Student: The target is an anti-anti-sigma regulatory factor from Gammaproteobacteria.

Target sequence: MSVETKSSTDGSVTISIRGQFDFGVVNQFRKAYEAHPQARSFCVDMRQTVRIDSSALGMLLNMRLYLGGNRAKIRIINCSNEIRKIFEIAKFEKSFIIESDADVL

Starting nanobody, numbered sequentially along its chain: EVQLVESGGGLVKPGGSLRLSCAASGFSIGGKMMAWFRQAPGKEREFVSAILGGGVPLYADSVKGRFTISRDNAKNSLYLQMNSLRAEDTAVYYCAAVRYLTPEFFKPESVDYWGQGTLVTVSS

Modelled complex:
């Protein structure tokens, strides 16, 4: 599993998570958004995310709090159908912009 | 060794309140989905409430607005405050823990660890 970052010229930062999004990546994930204080927005790319645990939800919420709560601009993209359903059950659409595979033709 | 031990069940009149507790040992509850399930006589075990990482609560429609789930990480304990109790709330209540999330977490088959249960009886 891995956490990788990529900066874009529009001021966004993409954090890509490969494998399990669980407590094992907590330090990598925190460093990924803390290292970019100038970012205008963040995108969490889950295309290669296989599964999540309950701590992953907490890590996303902690990211949001760190970035300013309601002012944070965080998109979660390329979720599998299973992970998207988990986010819907957790009401994450109230805190994040969630783009599913259904947005891709 | 993982253990979940429920307490706080008992007999209460309709409209009354009870607070259930679940003491966990052998793991930290802060990183797990913790949940309450219940089983009424002659029925299958059903989802009641869960608390996810970051403190996000979930409720079955039948208990929304009446039950409140919470946890205390320092005491490694899960709680269920049950208000406005009704006869249909009569059941054995089980504490549960789930390691990895699926959309099926509300099904008993997704539970990795169960407590022994505590009986709640709501009767006039």
């Amino acid at each position: 599993m891995s956490v990788e970052t990529k900066s874009s010229t529009d001021g966004s930062v993409t954090i890509s998570i490969r494998g399990q999004f669980d407590f094992g990546v907590v330090n990598q994930f925190r460093k990924a958004y803390e290292a970019h204080p100038q970012a205008r927005s963040f995108c969490v790319d889950m295309r290669q995310t296989v599964r999540i645990d309950s701590s992953a939800l907490g890590m996303l919420l902690n990211m949001r709090l760190y970035l300013g709560g309601n002012r944070a601009k965080i998109r979660i993209i390329n979720c599998s159908n299973e992970i998207r359903k988990i986010f819907e059950i957790a009401k994450f659409e109230k805190s994040f912009i969630i783009e599913s595979d259904a947005d891709v033709l | 060794e993982v253990q979940l031990v429920e307490s706080g069940g008992g007999l209460v009149k309709p409209g009354g309140s009870l607070r259930l507790s679940c003491a966990a040992s052998g793991f930290s509850i802060g990183g797990k989905m913790m949940a309450w399930f219940r089983q009424a006589p002659g029925k299958e075990r059903e989802f009641v409430s869960a608390i996810l990482g970051g403190g996000v609560p979930l409720y079955a429609d039948s208990v929304k607005g009446r039950f409140t789930i919470s946890r205390d990480n320092a005491k490694n304990s899960l709680y269920l405050q049950m208000n406005s109790l009704r006869a249909e709330d009569t059941a054995v209540y089980y504490c549960a823990a789930v390691r990895y999330l699926t959309p099926e977490f509300f099904k008993p088959e997704s539970v990795d660890y169960w407590g022994q249960g505590t009986l709640v009886t709501v009767s006039s």

Tutor: All structures and binding effects discussed here are computed, not measured.

Student: Is the binder mutation M33G expected to enhance or reduce affinity?

Tutor: It is expected to enhance it. This CDR1 position only grazes target S54 with either residue. Binder L52 loses its packing against target A90, and binder L101 against target I52, so the contacts don't explain the gain. M33G enters the baseline, our best design so far.

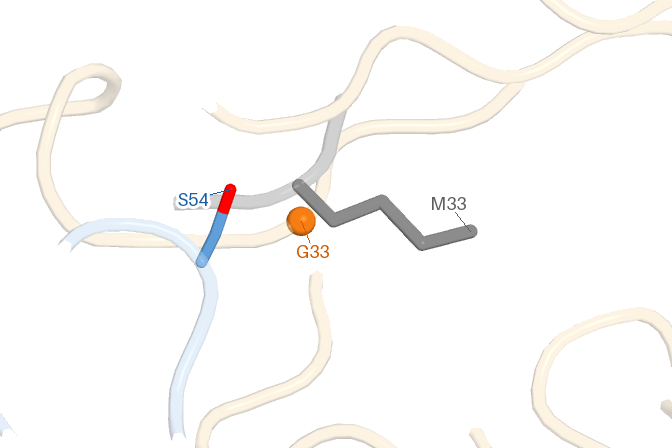
M33G beside target S54, with old side chains in gray, new ones in orange and target residues in blue. In every panel, a dashed line is a polar contact in that particular model; the text counts only contacts that most of the models share.

Student: Is P103A bad news for binding?

Tutor: Neither good nor bad, by prediction. In CDR3, proline rests against target helix residues E82, K85 and I86. Alanine keeps the K85 packing and adds a backbone hydrogen bond to E82, perhaps an even trade. The baseline stays.

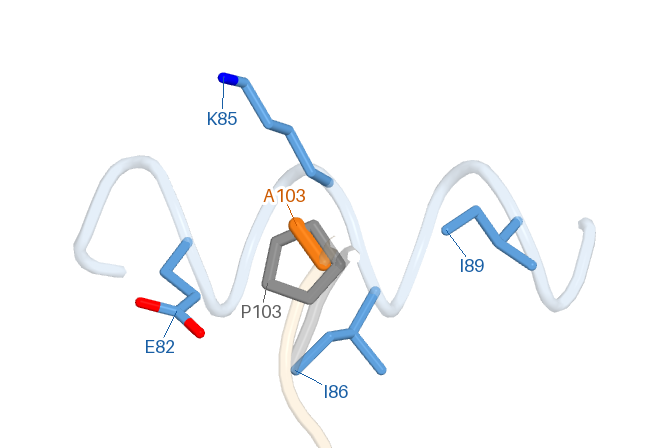
P103A with target E82, K85, I86 and I89.

Student: Does the G53L variant bind more tightly than the baseline?

Tutor: No, far less tightly in the prediction. This CDR2 glycine makes a backbone hydrogen bond to target S54. With leucine, no reliable binding arrangement emerges, suggesting that such a close approach leaves no room for a bulky side chain.

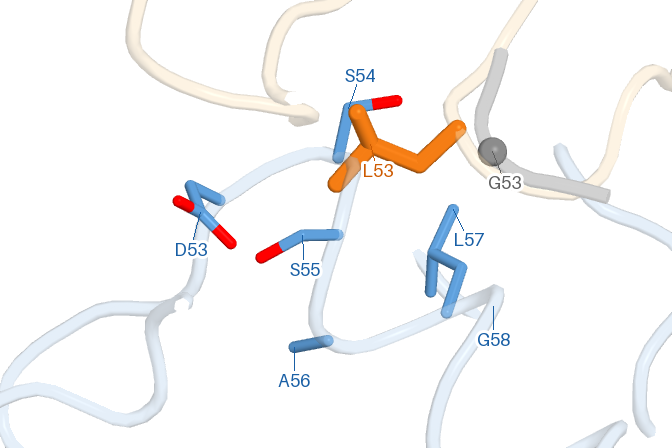
G53L laid onto the baseline pose, near target D53 through G58.

Student: If the baseline acquires G33M and P103A, which way does binding move?

Tutor: Downward, the prediction says. Binder A103 makes the same trade as before, while M33 skims target S54 and binder L101 regains its packing on target I52. Since P103A alone is neutral, the returning methionine is the likely cause.

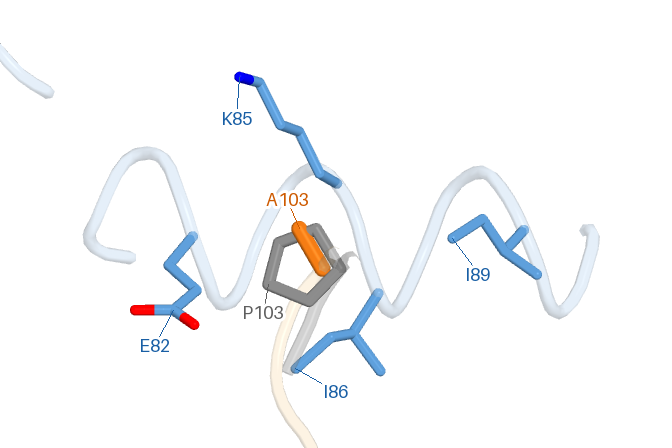
P103A, one of the paired mutations, with target E82, K85, I86 and I89.

Student: Does binding survive L52H intact?

Tutor: No, it is predicted to weaken sharply. The CDR2 leucine lies against target L57, and histidine reaches both L57 and A90. Despite that extra contact, a polar ring probably suits this nonpolar patch poorly.

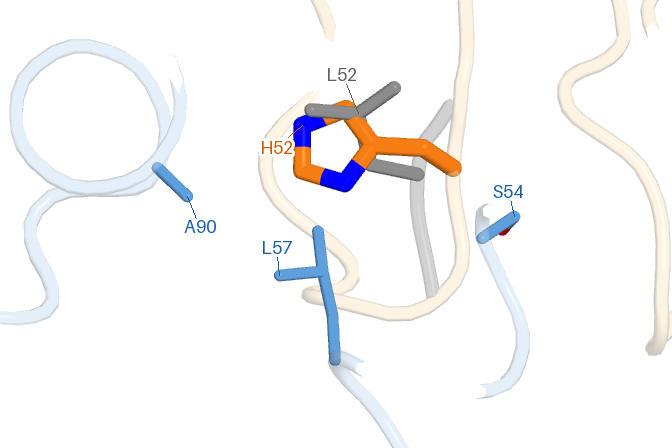
L52H with target S54, L57 and A90.

Student: Should K32V with Y100S enhance or reduce affinity?

Tutor: A large reduction is expected. In CDR3, Y100 spreads across target loop residues Q20, D22, R51, I52 and D53 and hydrogen-bonds to D22, while K32 in CDR1 only brushes target S54. The variant cannot be placed reliably. Losing the broad ring is a plausible cause, but this trial doesn't separate the mutations.

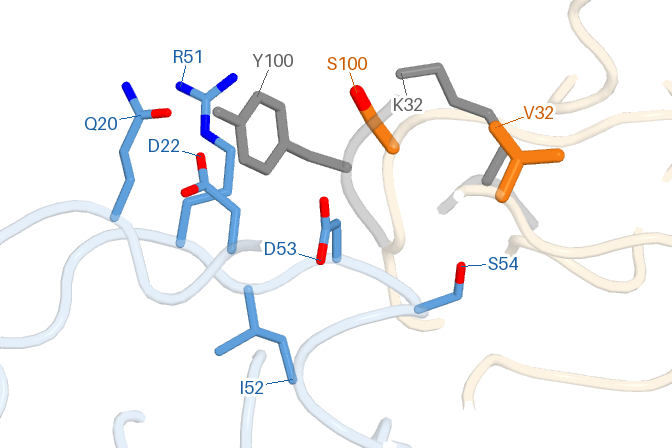
Y100S and K32V with target Q20, D22 and R51 through S54.

Student: Is G30I bad news for the binder?

Tutor: No, it's good news for predicted binding. The CDR1 glycine lightly touches target S55, and isoleucine also reaches target F23. A nonpolar side chain beside that ring may help, though the contact is faint. G30I joins the baseline.

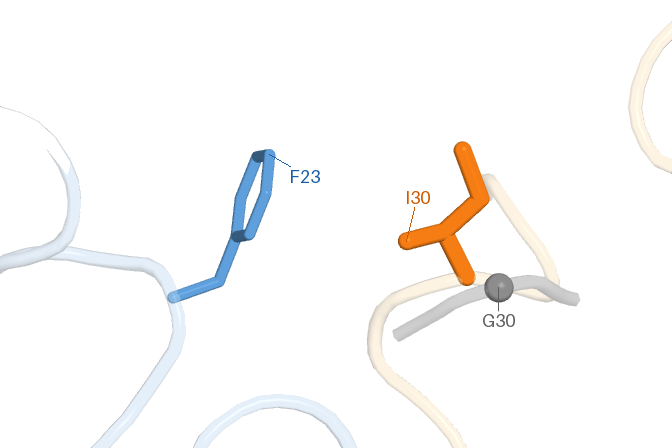
G30I beside target F23.

Student: Does a variant with L101N and P103E bind more tightly than this baseline?

Tutor: No, it is modelled as binding far less tightly. In CDR3, L101 pairs its backbone with that of target I52 and nestles among target D53, S54, L57 and I86. Binder P103 also meets I86. The variant has no dependable pose, possibly because polar groups cover these nonpolar residues poorly or because glutamate repels target E82.

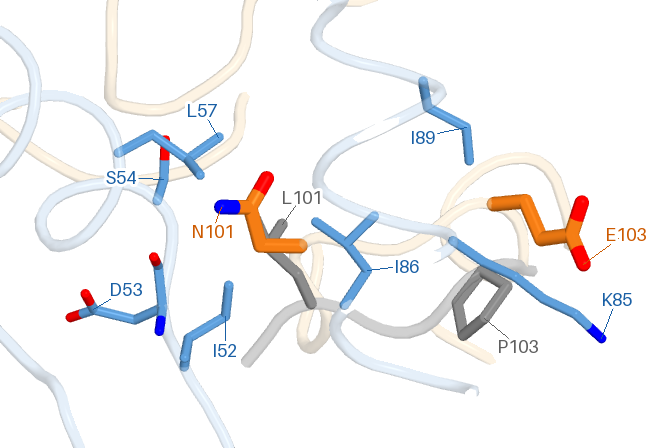
L101N and P103E laid onto the baseline pose, near target I52, L57, K85 and I86.

Student: Suppose the baseline takes G53L and Y100D. Where does binding go?

Tutor: Steeply downward, as computed. The pair replaces both the glycine bonded to target S54 and the tyrosine bonded to target D22, and the binder's placement becomes uncertain. G53L is already damaging alone, and aspartate near target D22 and D53 may add repulsion.

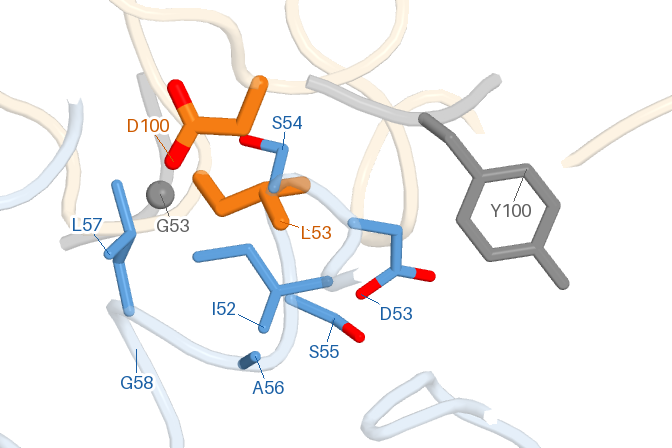
Y100D and G53L laid onto the baseline pose, near target I52 through G58.

Student: Does binding come through R99Y and Y100R intact?

Tutor: No, predicted binding weakens greatly. Binder R99's light touch on target D53 and Y100's broad packing disappear, and neither replacement holds a steady contact. Binder L101 also loses its backbone bond to target I52, suggesting that the pair unsettles this stretch of CDR3.

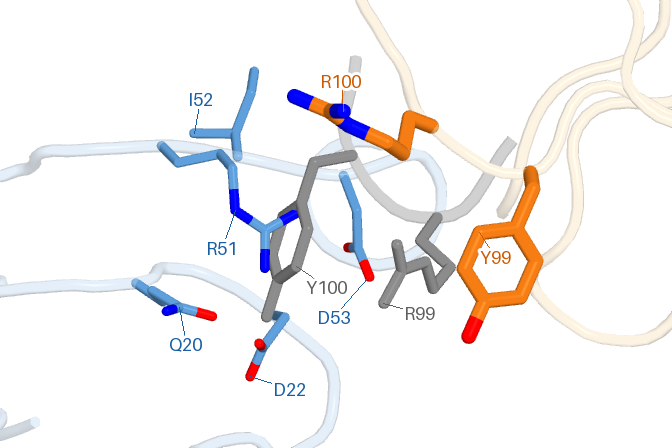
Y100R and R99Y with target Q20, D22, R51, I52 and D53.

Student: Is I30D with Y100D expected to raise or lower affinity?

Tutor: It is expected to lower it severely. Aspartates replace the isoleucine near target F23 and the tyrosine on target D22 and D53, and no convincing complex results. Negative charge probably suits neither an aromatic neighbor nor acidic ones, though each mutation's share is unknown.

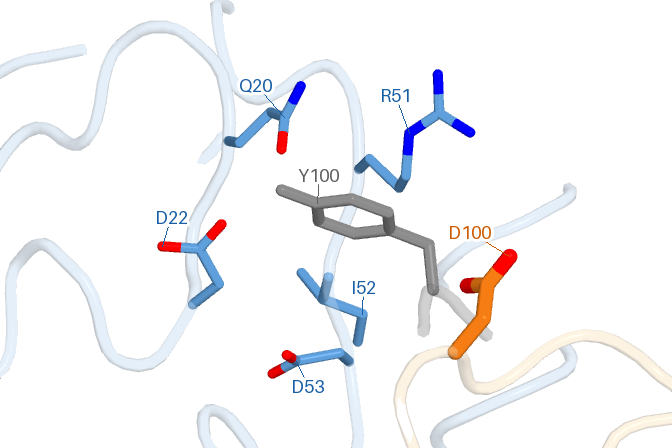
Y100D with target Q20, D22, R51, I52 and D53.

Student: Does T102M spell bad news for binding?

Tutor: Yes, the prediction is worse. Threonine and methionine at this CDR3 position both just skim target I86, so the contacts leave the loss unexplained.

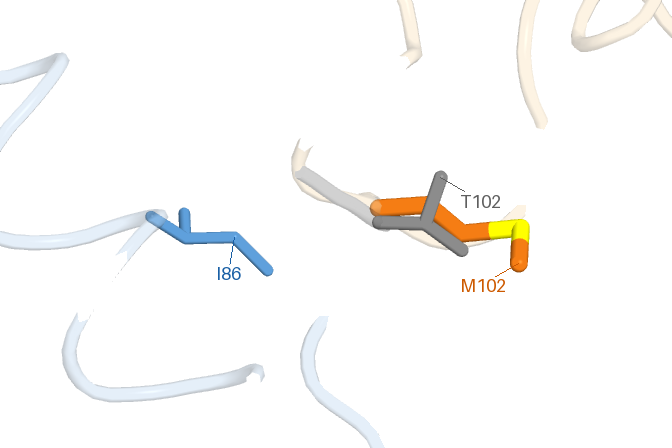
T102M beside target I86.

Student: With K32A and P103A, does the binder hold more tightly than the baseline?

Tutor: Yes, more tightly, as modelled. Binder position 32 gives up its backbone hydrogen bond to target S54, while binder G31 gains a backbone-to-backbone bond there. A103 again bonds to target E82 and rests on K85. P103A's earlier neutrality hints that trimming the lysine lets CDR1 settle, but K32A isn't tested alone. Both enter the baseline.

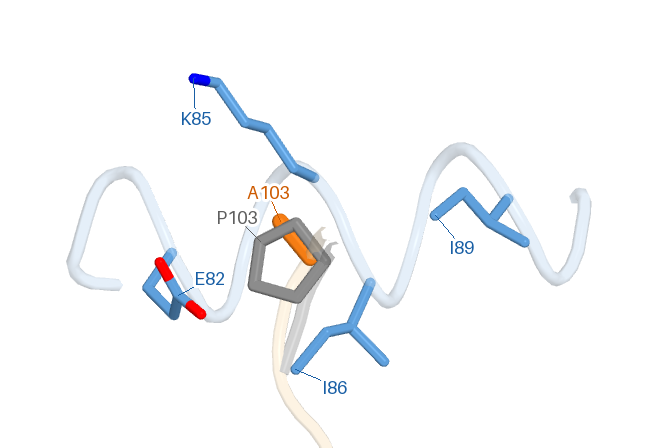
P103A, here paired with K32A, near target E82, K85, I86 and I89.

Student: If we add L58W, which direction does binding take?

Tutor: Downward, by prediction. Both side chains at this CDR2 position lean on target I89. Tryptophan may be too bulky, although the contacts show no clear cause.

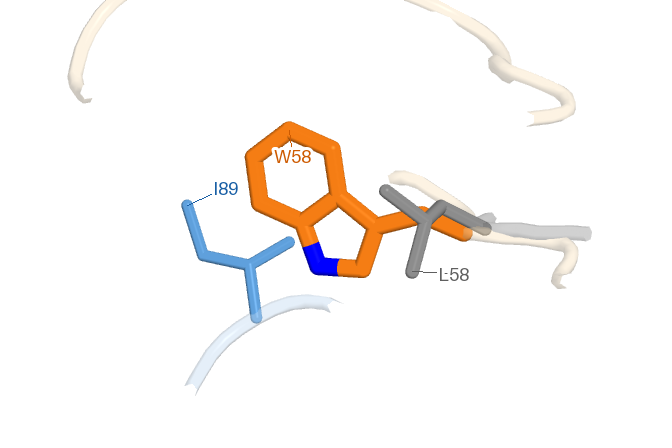
L58W beside target I89.

Student: Does binding withstand A32N together with V56W?

Tutor: No, it is expected to weaken. Binder position 32 still grazes target S54, but G31's backbone bond to that serine is lost. In CDR2, valine brushes target L61 and A90, whereas tryptophan brushes only A90. Either mutation could be responsible.

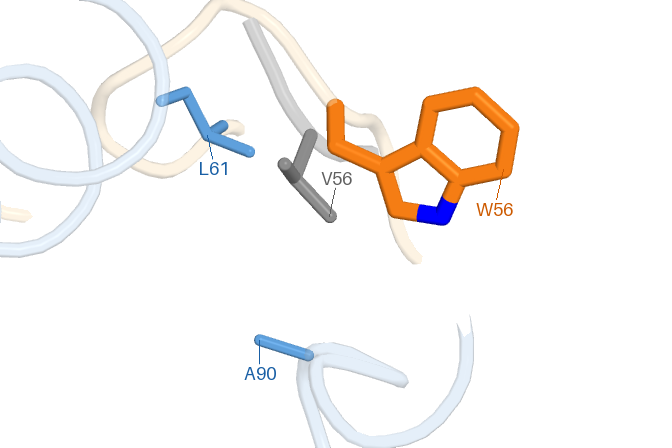
V56W with target L61 and A90.

Student: Are V56I and P57T together affinity-enhancing or affinity-reducing?

Tutor: They are expected to be enhancing. Where valine only skims the target, isoleucine packs against its L57, L61 and A90. Binder position 57 has no lasting contact before or after. The extra carbon plausibly fills the nonpolar patch, though replacing proline could also reshape CDR2. The baseline takes both.

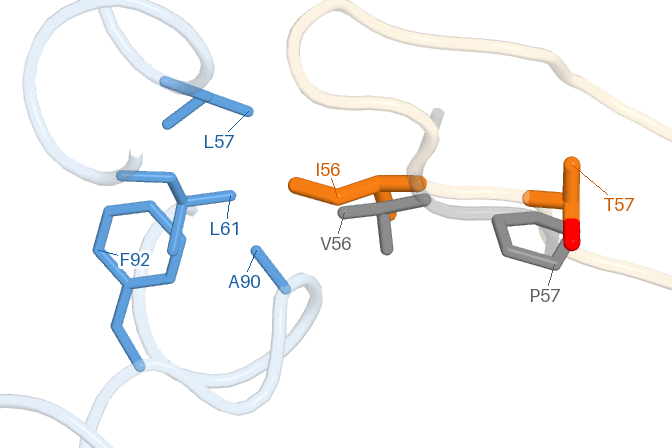
V56I and P57T with target L57, L61, A90 and F92.

Student: Is Y100P bad news for binding?

Tutor: Yes, very bad news in the prediction. Tyrosine's broad packing and its hydrogen bond to target D22 give way to faint contacts with target R51 and I52. That points to the ring and hydroxyl as important, though proline may also distort the backbone.

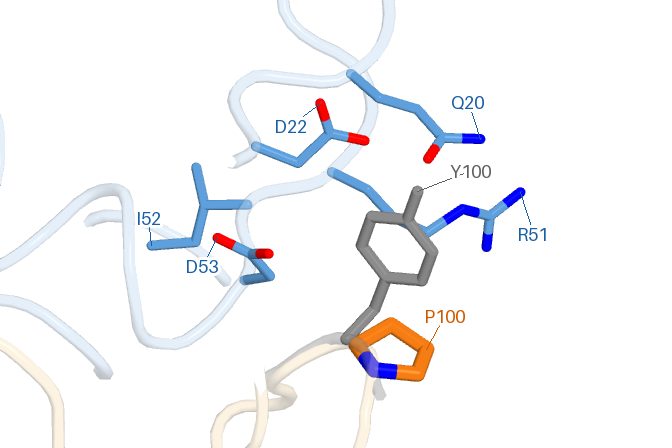
Y100P with target Q20, D22, R51, I52 and D53.

Student: Does the variant carrying I30V and Y100S bind more tightly than the baseline?

Tutor: No, its computed binding is far weaker. Binder I30 now sits against target F23, while valine only grazes F23 and S55. Serine keeps a hydroxyl but loses the bond to target D22, scarcely reaching target R51 and I52. Both replacements may be too short.

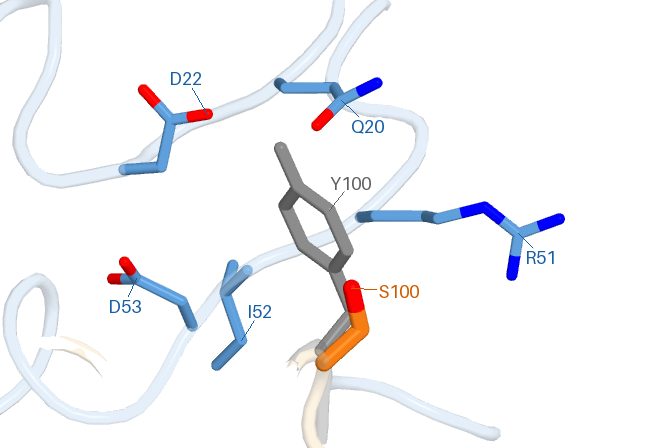
Y100S with target Q20, D22, R51, I52 and D53.

Student: If the baseline acquires L58F, where does binding move?

Tutor: Probably nowhere, as the prediction stays about flat. Phenylalanine rests on target I89 just as leucine does, so this position seems to tolerate a ring smaller than tryptophan's. The baseline keeps leucine.

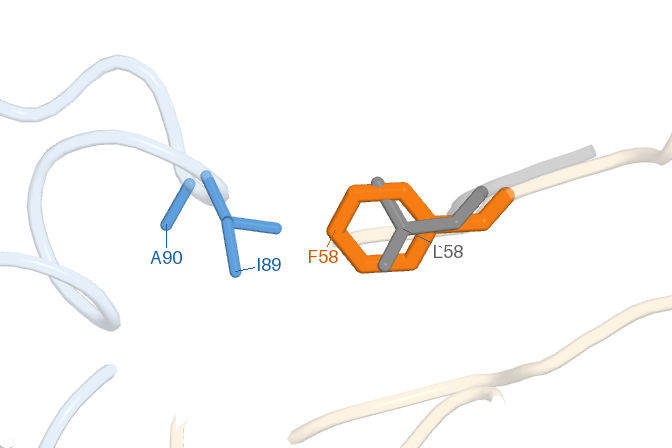
L58F with target I89 and A90.

Student: Which design ranks highest overall?

Tutor: The one carrying G30I, K32A, M33G, V56I, P57T and P103A. It is predicted to bind far better than the start, with a confidently modelled interface.

Its sequence: EVQLVESGGGLVKPGGSLRLSCAASGFSIIGAGMAWFRQAPGKEREFVSAILGGGITLYADSVKGRFTISRDNAKNSLYLQMNSLRAEDTAVYYCAAVRYLTAEFFKPESVDYWGQGTLVTVSS

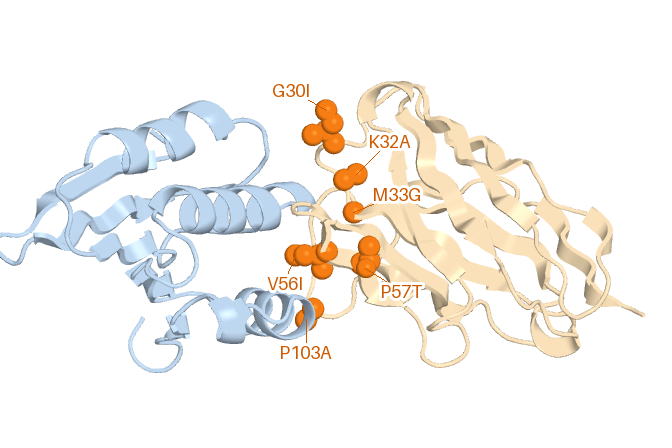
The final complex, with the target in pale blue, the binder in pale orange and side chains that differ from the start as orange spheres.

Student: What does this target want from a binder?

Tutor: In CDR3, the predictions favor tyrosine at 100, covering the target's loops and bonding to its D22. Beside it, binder L101 pairs backbones with target I52 and covers target L57 and I86. Position 103 accepts proline or alanine.

Against the target's helices, they favor moderately sized nonpolar side chains: binder L52 and I56 on the patch around target L57, and leucine or phenylalanine at 58 on target I89, which binder F105 also contacts. In CDR1, they favor isoleucine at 30 against target F23. Small residues at binder 31 to 33 and 53 seem to suit the close backbone approach to target S54.

The predictions disfavor replacing binder Y100, as well as leucine at 53, histidine at 52, tryptophan at 58, methionine at 33 or 102, and the polar pairing of N101 with E103.